Mutations in a minibinder against a DUF86 domain-containing protein

The target is a DUF86 domain-containing protein from Bacteroidales.

Target sequence: MRSMSEMSILQRLEFLTMKARQAVDRTSHITSHHDFLCSPDNMDLFDATVLRVQVTGEMLKQIEDITQGQLLTPYYPQIPWRAIFGLRNVISHEYAMVDPEEFFRILKTDLPELLIVLDNIITDFRAGRFNNKFIQ

Starting minibinder, 69 residues: NEADEALKRLGVDLGVKYLRAVDMTDDDAVEEAIEAFTKFSRAVRANDLDGIREMIEFYREFIARKAAE

A model of the two together, with the target as the first chain:
Amino acid sequence: MRSMSEMSILQRLEFLTMKARQAVDRTSHITSHHDFLCSPDNMDLFDATVLRVQVTGEMLKQIEDITQGQLLTPYYPQIPWRAIFGLRNVISHEYAMVDPEEFFRILKTDLPELLIVLDNIITDFRAGRFNNKFIQ
Amino acid sequence: NEADEALKRLGVDLGVKYLRAVDMTDDDAVEEAIEAFTKFSRAVRANDLDGIREMIEFYREFIARKAAE
């Protein structure tokens, strides 16, 4: 199949924001990194949450590449986008395990702050801030 | 034992290749990947070697299908 993306930049933003929001919302009962280890259900939740965060980072990197770096950093410089793109590497080839303490900080501090900005980006697109610069 | 650890390493290696082949813009494929990763991790934690082998075959079939597209 010739890959003409069927998702616009806005649709990509909406999808990745949904995954990031699921990661935050579904872990509201996790109050320390130890809670991820308390039960088989919480360990399953940890795995699912790690992948949702990785999807978020991967799709933001795709948007960065599609927009040639002309959207995220220039218009929303308050987010450390290089660190956010690094989220796509949470699972490494040589290390199957994620550090639960570091991931907990990402989940409870960094991701909620990112979600606020993601909502603003989506609002700006819907309001026509970018005209047809990034319309797909 | 050594054979068990080799099987787990193979599953991890194939799981990474599987994740790299997933179309991250396809919601159904992403949800399937989350479920597969969870199932594999659960099998590893339980030392469920049959479960690990099943996920290895799932990863291999997916990777082979994507290579043919």
């Amino acid at each position: 199949m010739r890959s003409m993306s069927e998702m616009s930049i806005l649709q990509r933003l909406e999808f990745l924001t949904m995954k990031a929001r699921q990661a935050v919302d579904r872990t509201s009962h996790i109050t320390s990194h130890h809670d991820f280890l308390c039960s088989p259900d919480n360990m399953d939740l940890f795995d699912a949450t790690v992948l949702r965060v990785q999807v978020t980072g991967e799709m933001l990197k795709q948007i960065e590449d599609i927009t040639q770096g002309q959207l995220l950093t220039p218009y929303y410089p308050q987010i450390p986008w290089r660190a956010i793109f690094g989220l796509r590497n949470v699972i490494s080839h040589e290390y199957a395990m994620v550090d639960p303490e570091e991931f907990f900080r990402i989940l409870k501090t960094d991701l909620p702050e990112l979600l606020i900005v993601l909502d603003n980006i989506i609002t700006d697109f819907r309001a026509g801030r970018f005209n047809n610069k990034f319309i797909q | 034992n050594e054979a068990d650890e080799a099987l787990k390493r193979l599953g991890v290696d194939l799981g990474v290749k599987y994740l790299r082949a997933v179309d991250m813009t396809d919601d159904d494929a992403v949800e399937e990947a989350i479920e597969a990763f969870t199932k594999f991790s659960r099998a590893v934690r339980a030392n469920d070697l049959d479960g690990i082998r099943e996920m290895i075959e799932f990863y291999r079939e997916f990777i082979a299908r994507k290579a043919a597209e």

All structures and binding effects here are computed rather than measured, and they may be mistaken.

Round 1 makes the binder mutation R45G, and computed binding goes down. In the starting design, R45 on helix 2 lies against target M43 and forms salt bridges with target D44 and D47. Glycine has no side chain to pair with these acids and tends to loosen a helix, either of which could matter. The variant cannot be placed reliably on the target, and the starting design is retained.

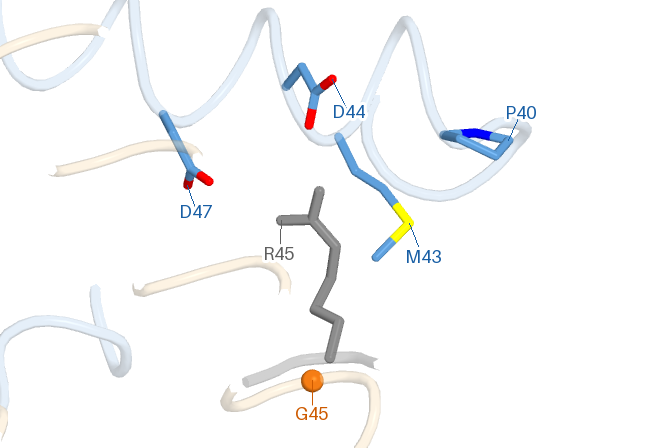
R45G is shown near target P40, M43, D44 and D47, with the old side chain in gray, the new residue in orange and target residues in blue. Each close-up shows one of several predicted models, with close polar atoms joined by dashes; the text goes by what most predictions agree on, which may be fewer bonds.

In round 2, F37W is predicted to bind more tightly and is carried forward. Both aromatic side chains reach from helix 2 to target D47, L51 and I91, so the larger indole may cover the same patch more fully. Binder R20 also gains a salt bridge with target E58 and a hydrogen bond to the backbone of target R88, which could contribute.

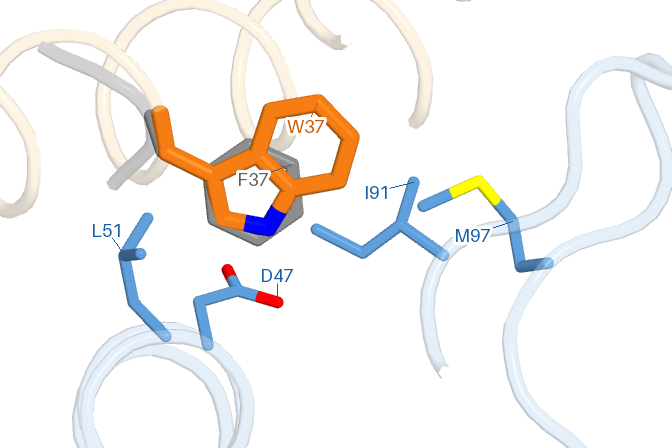
F37W is shown with target D47, L51, I91 and M97.

Round 3 adds S41R, and computed binding goes up sharply. Serine at this helix 2 position already touches target D47; arginine keeps that contact and adds a salt bridge, probably giving the acid a better partner. Elsewhere, binder E31 pairs with target R52, binder T38 shifts from target D44 to D47, and binder W37 loses touch with target D47. F37W/S41R becomes the best design so far.

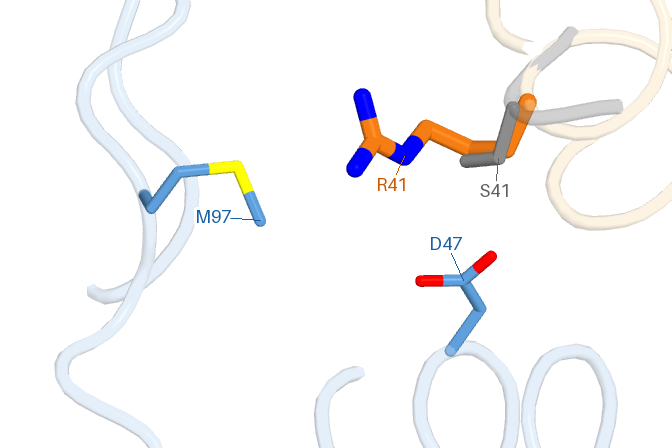
S41R is shown with target D47 and M97.

The round 4 variant, D27V/A33W, is predicted to bind far more weakly and is dropped. On helix 2, V27 keeps the contact with target F15 and adds target M7, but cannot form the aspartate's salt bridge with target K19. A33 only grazes target L51, whereas W33 presses against target L51 and V55. The bridge from binder E31 to target R52 also disappears. Lost charge pairing and crowding are both plausible causes, and this round cannot separate them.

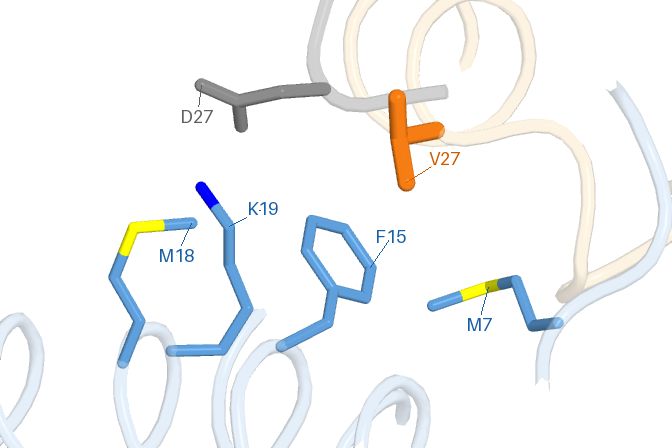
D27V is shown with target M7, F15, M18 and K19.

With V12L/T38V in round 5, computed binding goes up by a large margin. On helix 1, position 12 moves from target Y95 to H93, which binder D13 now also touches. On helix 2, V38 keeps threonine's contacts with target D47 and A48 and adds target D44. Exchanging a hydroxyl for a methyl may suit the nonpolar alanine opposite, although neither mutation can be credited alone. Both join the best design so far.

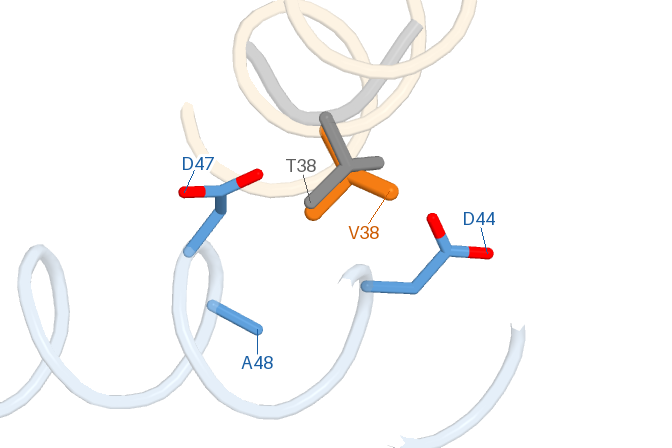
T38V is shown with target D44, D47 and A48.

Round 6 tests L12V/D27E/R42K, which lowers computed binding and is not kept. V12 still reaches target H93, and K42 on helix 2 preserves the salt bridge with target D44. E27 stays against target F15 but loses the bridge with target K19, suggesting that length matters here as well as charge. Binder R20 regains target E58 but also nears the like-charged target R88, so the loss has several possible sources.

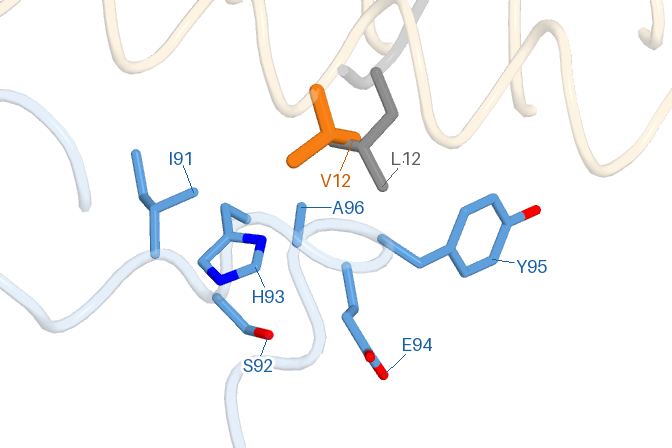
L12V is shown with the target loop from I91 to A96.

R20S, in round 7, leaves computed binding about the same. In the best design so far, this helix 1 arginine has no stable contact with the target, and serine makes none either. The pairing seen in round 2 therefore seems dispensable at this stage. R20 stays.

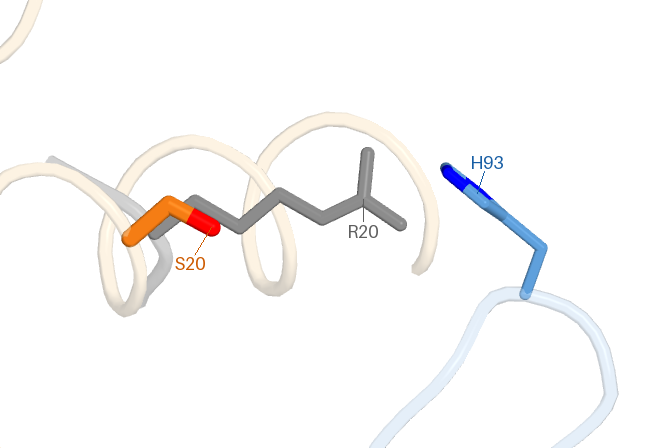
R20S is shown with target H93.

Round 8 introduces V30L, and the variant is predicted to bind more weakly. Valine on helix 2 rests against target F15 and V55; leucine keeps both and also reaches target K19. Binder E31 regains its bridge with target R52, while binder V16 loses target H93. These contacts do not clearly explain the decline, and valine is retained.

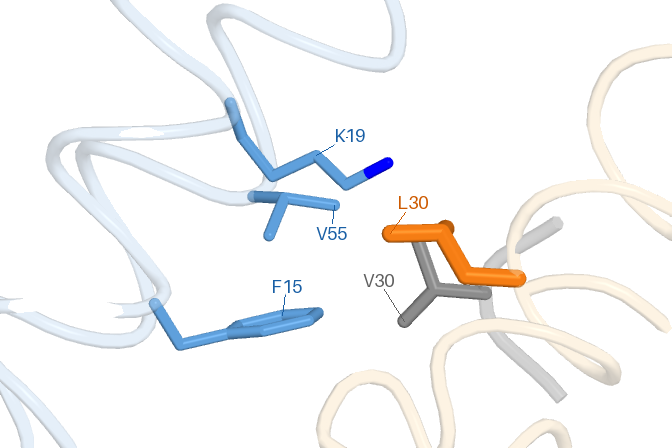
V30L is shown with target F15, K19 and V55.

For M24Y/W37S/V38A in round 9, computed binding goes down steeply. Beforehand, M24 in the binder's loop touches target V55 and E58, W37 covers target D47, L51, I91 and Y95, and V38 meets target D44, D47 and A48. Shrinking the two helix 2 residues probably strips away much of the central packing, but the variant has no dependable modelled placement from which to read new contacts. It is discarded.

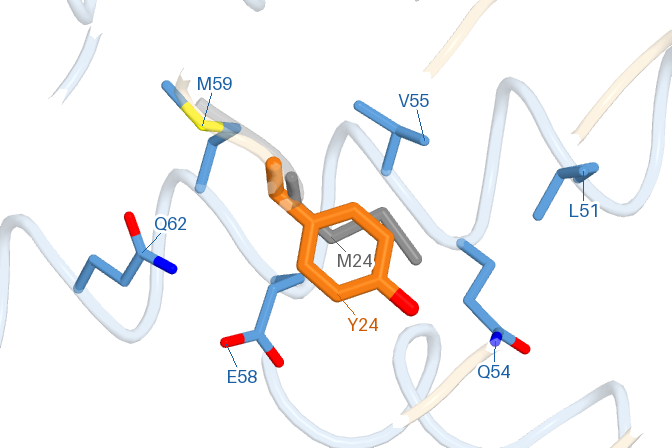
M24Y is shown with target L51, V55, E58 and neighbors, with the variant laid onto the earlier design's pose.

In round 10, V16R is predicted to bind more weakly and is set aside. Valine on helix 1 contacts target S92 and H93, whereas arginine keeps only the histidine. Binder D13 loses its hydrogen bond and packing with target H93, and binder L19 loses target I91. A long, charged side chain seems to unsettle the fit of helix 1 against this target loop.

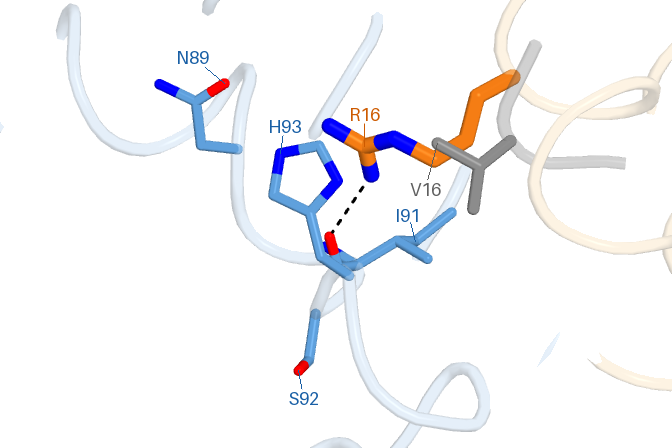
V16R is shown with target N89, I91, S92 and H93.

Round 11 combines D23F/R41K, giving a large drop in computed binding. In the binder's loop, D23 scarcely reaches target S3, while F23 lies against target Q54 and V55. K41 keeps the salt bridge with target D47 but lacks arginine's contact with target Y95, and binder V16 comes away from target S92 and H93. The new ring may shift the binder, or lysine may be a poor substitute for arginine's broad guanidinium group. Neither mutation is kept.

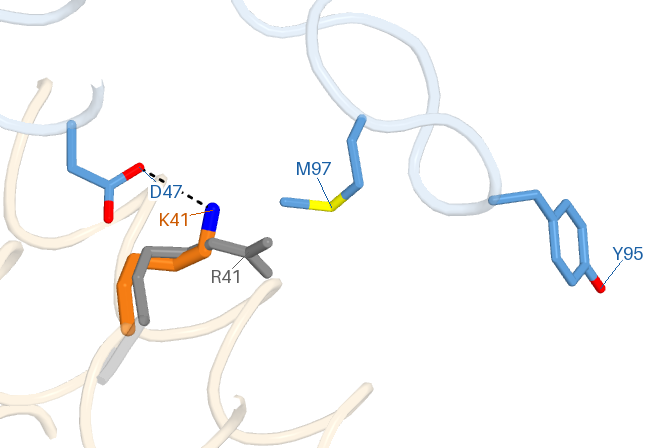
R41K is shown with target D47, Y95 and M97.

D28N/I34K, in round 12, is predicted to bind much more weakly. Position 28 on helix 2 has no lasting target contact in either form. I34 nestles among target A48, L51 and R52, but the variant adopts a different pose in which K34 touches target H93. The cost of burying a charge at the isoleucine's site is the likeliest reason, though I34K is not tested alone. The best design so far is unchanged.

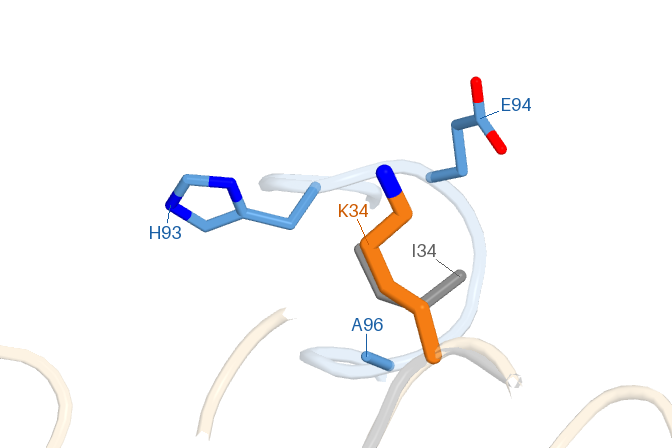
I34K is shown with target H93, E94 and A96, with the old binder laid onto the new pose.

Round 13 makes G15F/V16L/V30Y, and computed binding goes up. On helix 1, binder F15 reaches target L51 where glycine had no stable contact, and L16 adds target I91 to S92 and H93. Y30 keeps target F15 and V55 and extends to target K19 and R52. Binder E31 also bridges to target R52, and binder W37 hydrogen-bonds to the backbone of target D47. Fuller packing plausibly explains the gain, but each mutation's share is unknown, and round 8 shows that extra contacts at position 30 need not help. All three are carried forward.

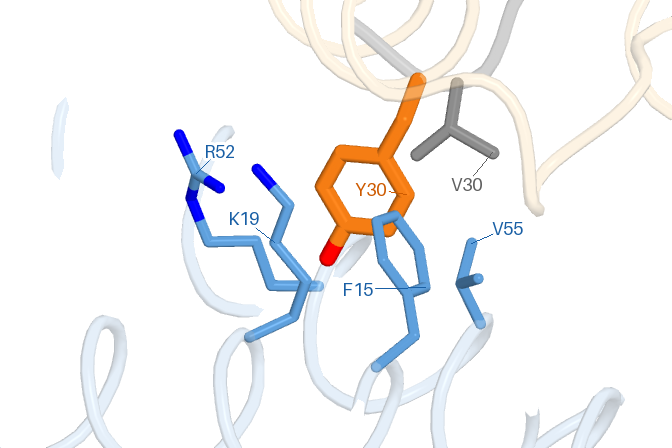
V30Y is shown with target F15, K19, R52 and V55.

With K8W in round 14, computed binding is essentially unchanged. Neither lysine nor tryptophan at this helix 1 position holds a contact with the target, so the added hydrophobic surface apparently goes unused. K8 is retained.

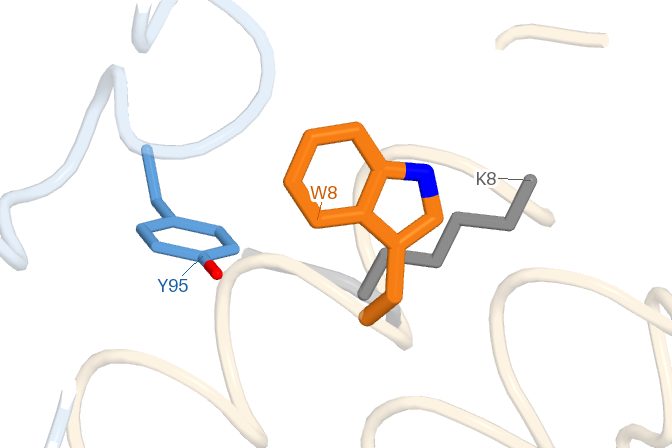
K8W is shown with target Y95.

The round 15 variant, L12V/R41D, is predicted to bind more weakly and is dropped. Position 12 trades target H93 for Y95. At position 41, the salt bridge with target D47 gives way to two acids close together, and binder W37 loses its hydrogen bond to that residue's backbone. Charge repulsion is a likely cause, consistent with round 3, although L12V may contribute.

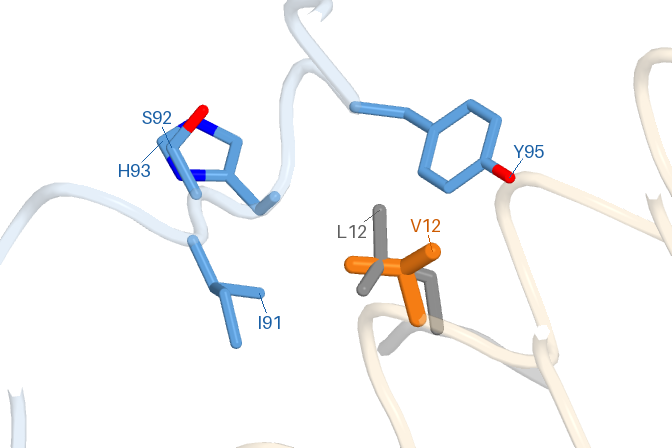
L12V is shown with target I91, S92, H93 and Y95.

Round 16 tests L10D/R20M/A33S, and computed binding holds about level. Positions 10 and 20 on helix 1 make no persistent target contact before or after, and S33, like alanine, only brushes target L51. Their marginal role at the interface probably explains the tolerance. The mutations are not adopted.

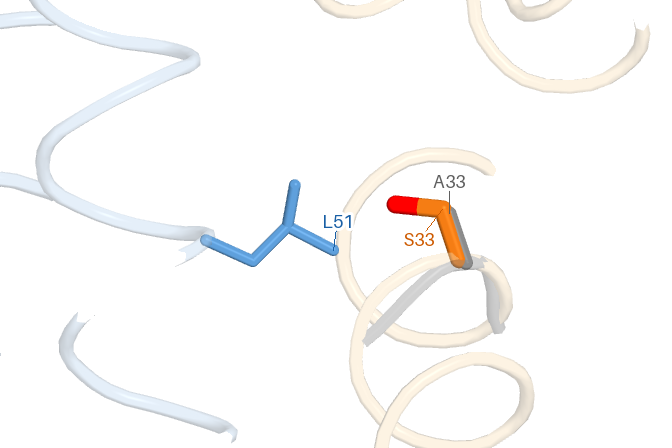
A33S is shown with target L51.

In round 17, E31R/A33T/R45P sends computed binding down. Reversing the charge at position 31 removes the salt bridges with target K19 and R52. P45 gives up the contact with target M43 and the bridges with target D44 and D47, and proline may also distort helix 2. T33 remains at the fringe of target L51, so the lost charge pairs are the more likely cause. The variant is rejected.

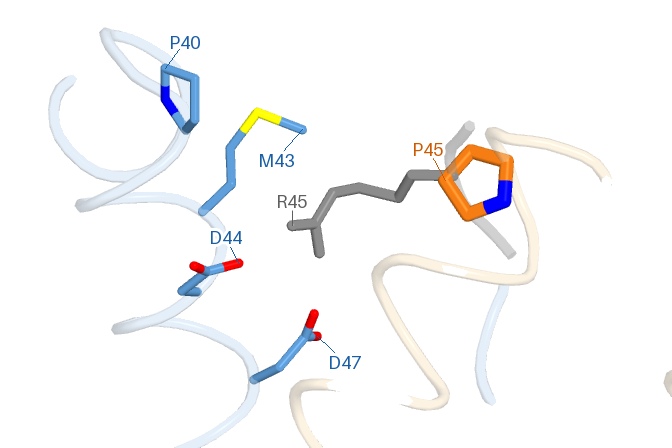
R45P is shown with target P40, M43, D44 and D47.

L16V/Y30F/R41G, in round 18, is predicted to bind far more weakly and is not kept. V16 loses the leucine's hold on target I91, S92 and H93. F30 retains target K19, R52 and V55, but both it and binder D27 lose target F15. G41 forms no salt bridge and hardly meets target D47. Three parts of the interface thin out together, and the size of the drop may reflect their sum.

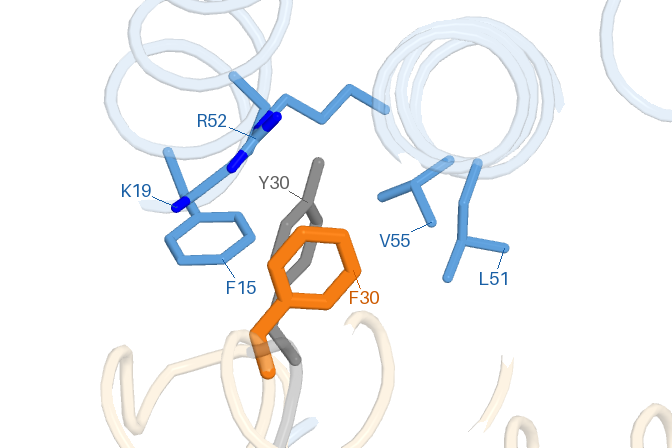
Y30F is shown with target F15, K19, L51, R52 and V55.

Round 19 makes F15G/M24F/W37P, and computed binding goes down markedly. G15 gives up target L51, while F24 adds target E58 and M59 to the methionine's contact with target V55. P37 keeps only target L51, losing target I91 and both the packing and hydrogen bond with target D47. Binder D13 and L16 also lose contacts with target H93. Removing two aromatic rings and putting proline within helix 2 probably outweighs any gain in the loop, and the variant is discarded.

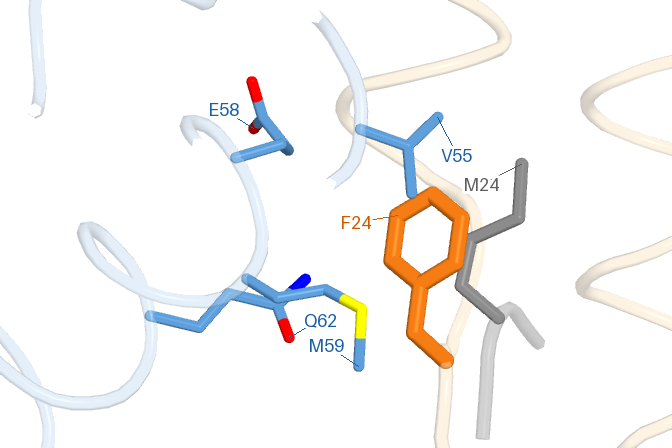
M24F is shown with target V55, E58, M59 and Q62.

The best design overall comes from round 13 and carries V12L/G15F/V16L/V30Y/F37W/T38V/S41R. It is predicted to bind far more tightly than the starting design, and its interface is modelled with confidence.

Final sequence: NEADEALKRLGLDLFLKYLRAVDMTDDDAYEEAIEAWVKFRRAVRANDLDGIREMIEFYREFIARKAAE

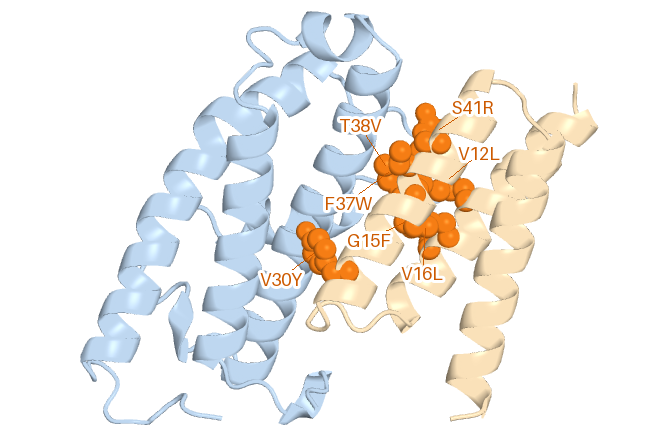
The final complex is shown with the target in pale blue, the binder in pale orange and the side chains that differ from the start as orange spheres.

For this target, the predictions favor a hydrophobic center on binder helix 2, flanked by complementary charges. Binder I34, W37 and V38 cover the surface around target A48, L51 and I91, with tryptophan preferred over phenylalanine at 37, and Y30 extends the packing to target F15 and V55. On one side, basic residues at 41, 42 and 45 meet target D44 and D47, with single mutations supporting arginine at 41 and 45. On the other, binder D27 pairs with target K19, and binder E31 with target K19 and R52. On helix 1, nonpolar L12, F15, L16 and L19 cover target L51 and the I91 to H93 loop, while binder D13 hydrogen-bonds to target H93.

The predictions disfavor glycine at binder position 45, arginine at 16 and leucine in place of valine at 30. Combined mutations suggest also avoiding charge at 34, a small residue at 37, replacement of arginine at 41, loss of the salt bridges at 27 and 31, and proline in helix 2. The substitutions tried at 8, 10 and 20, and serine at 33, offer little change in computed binding.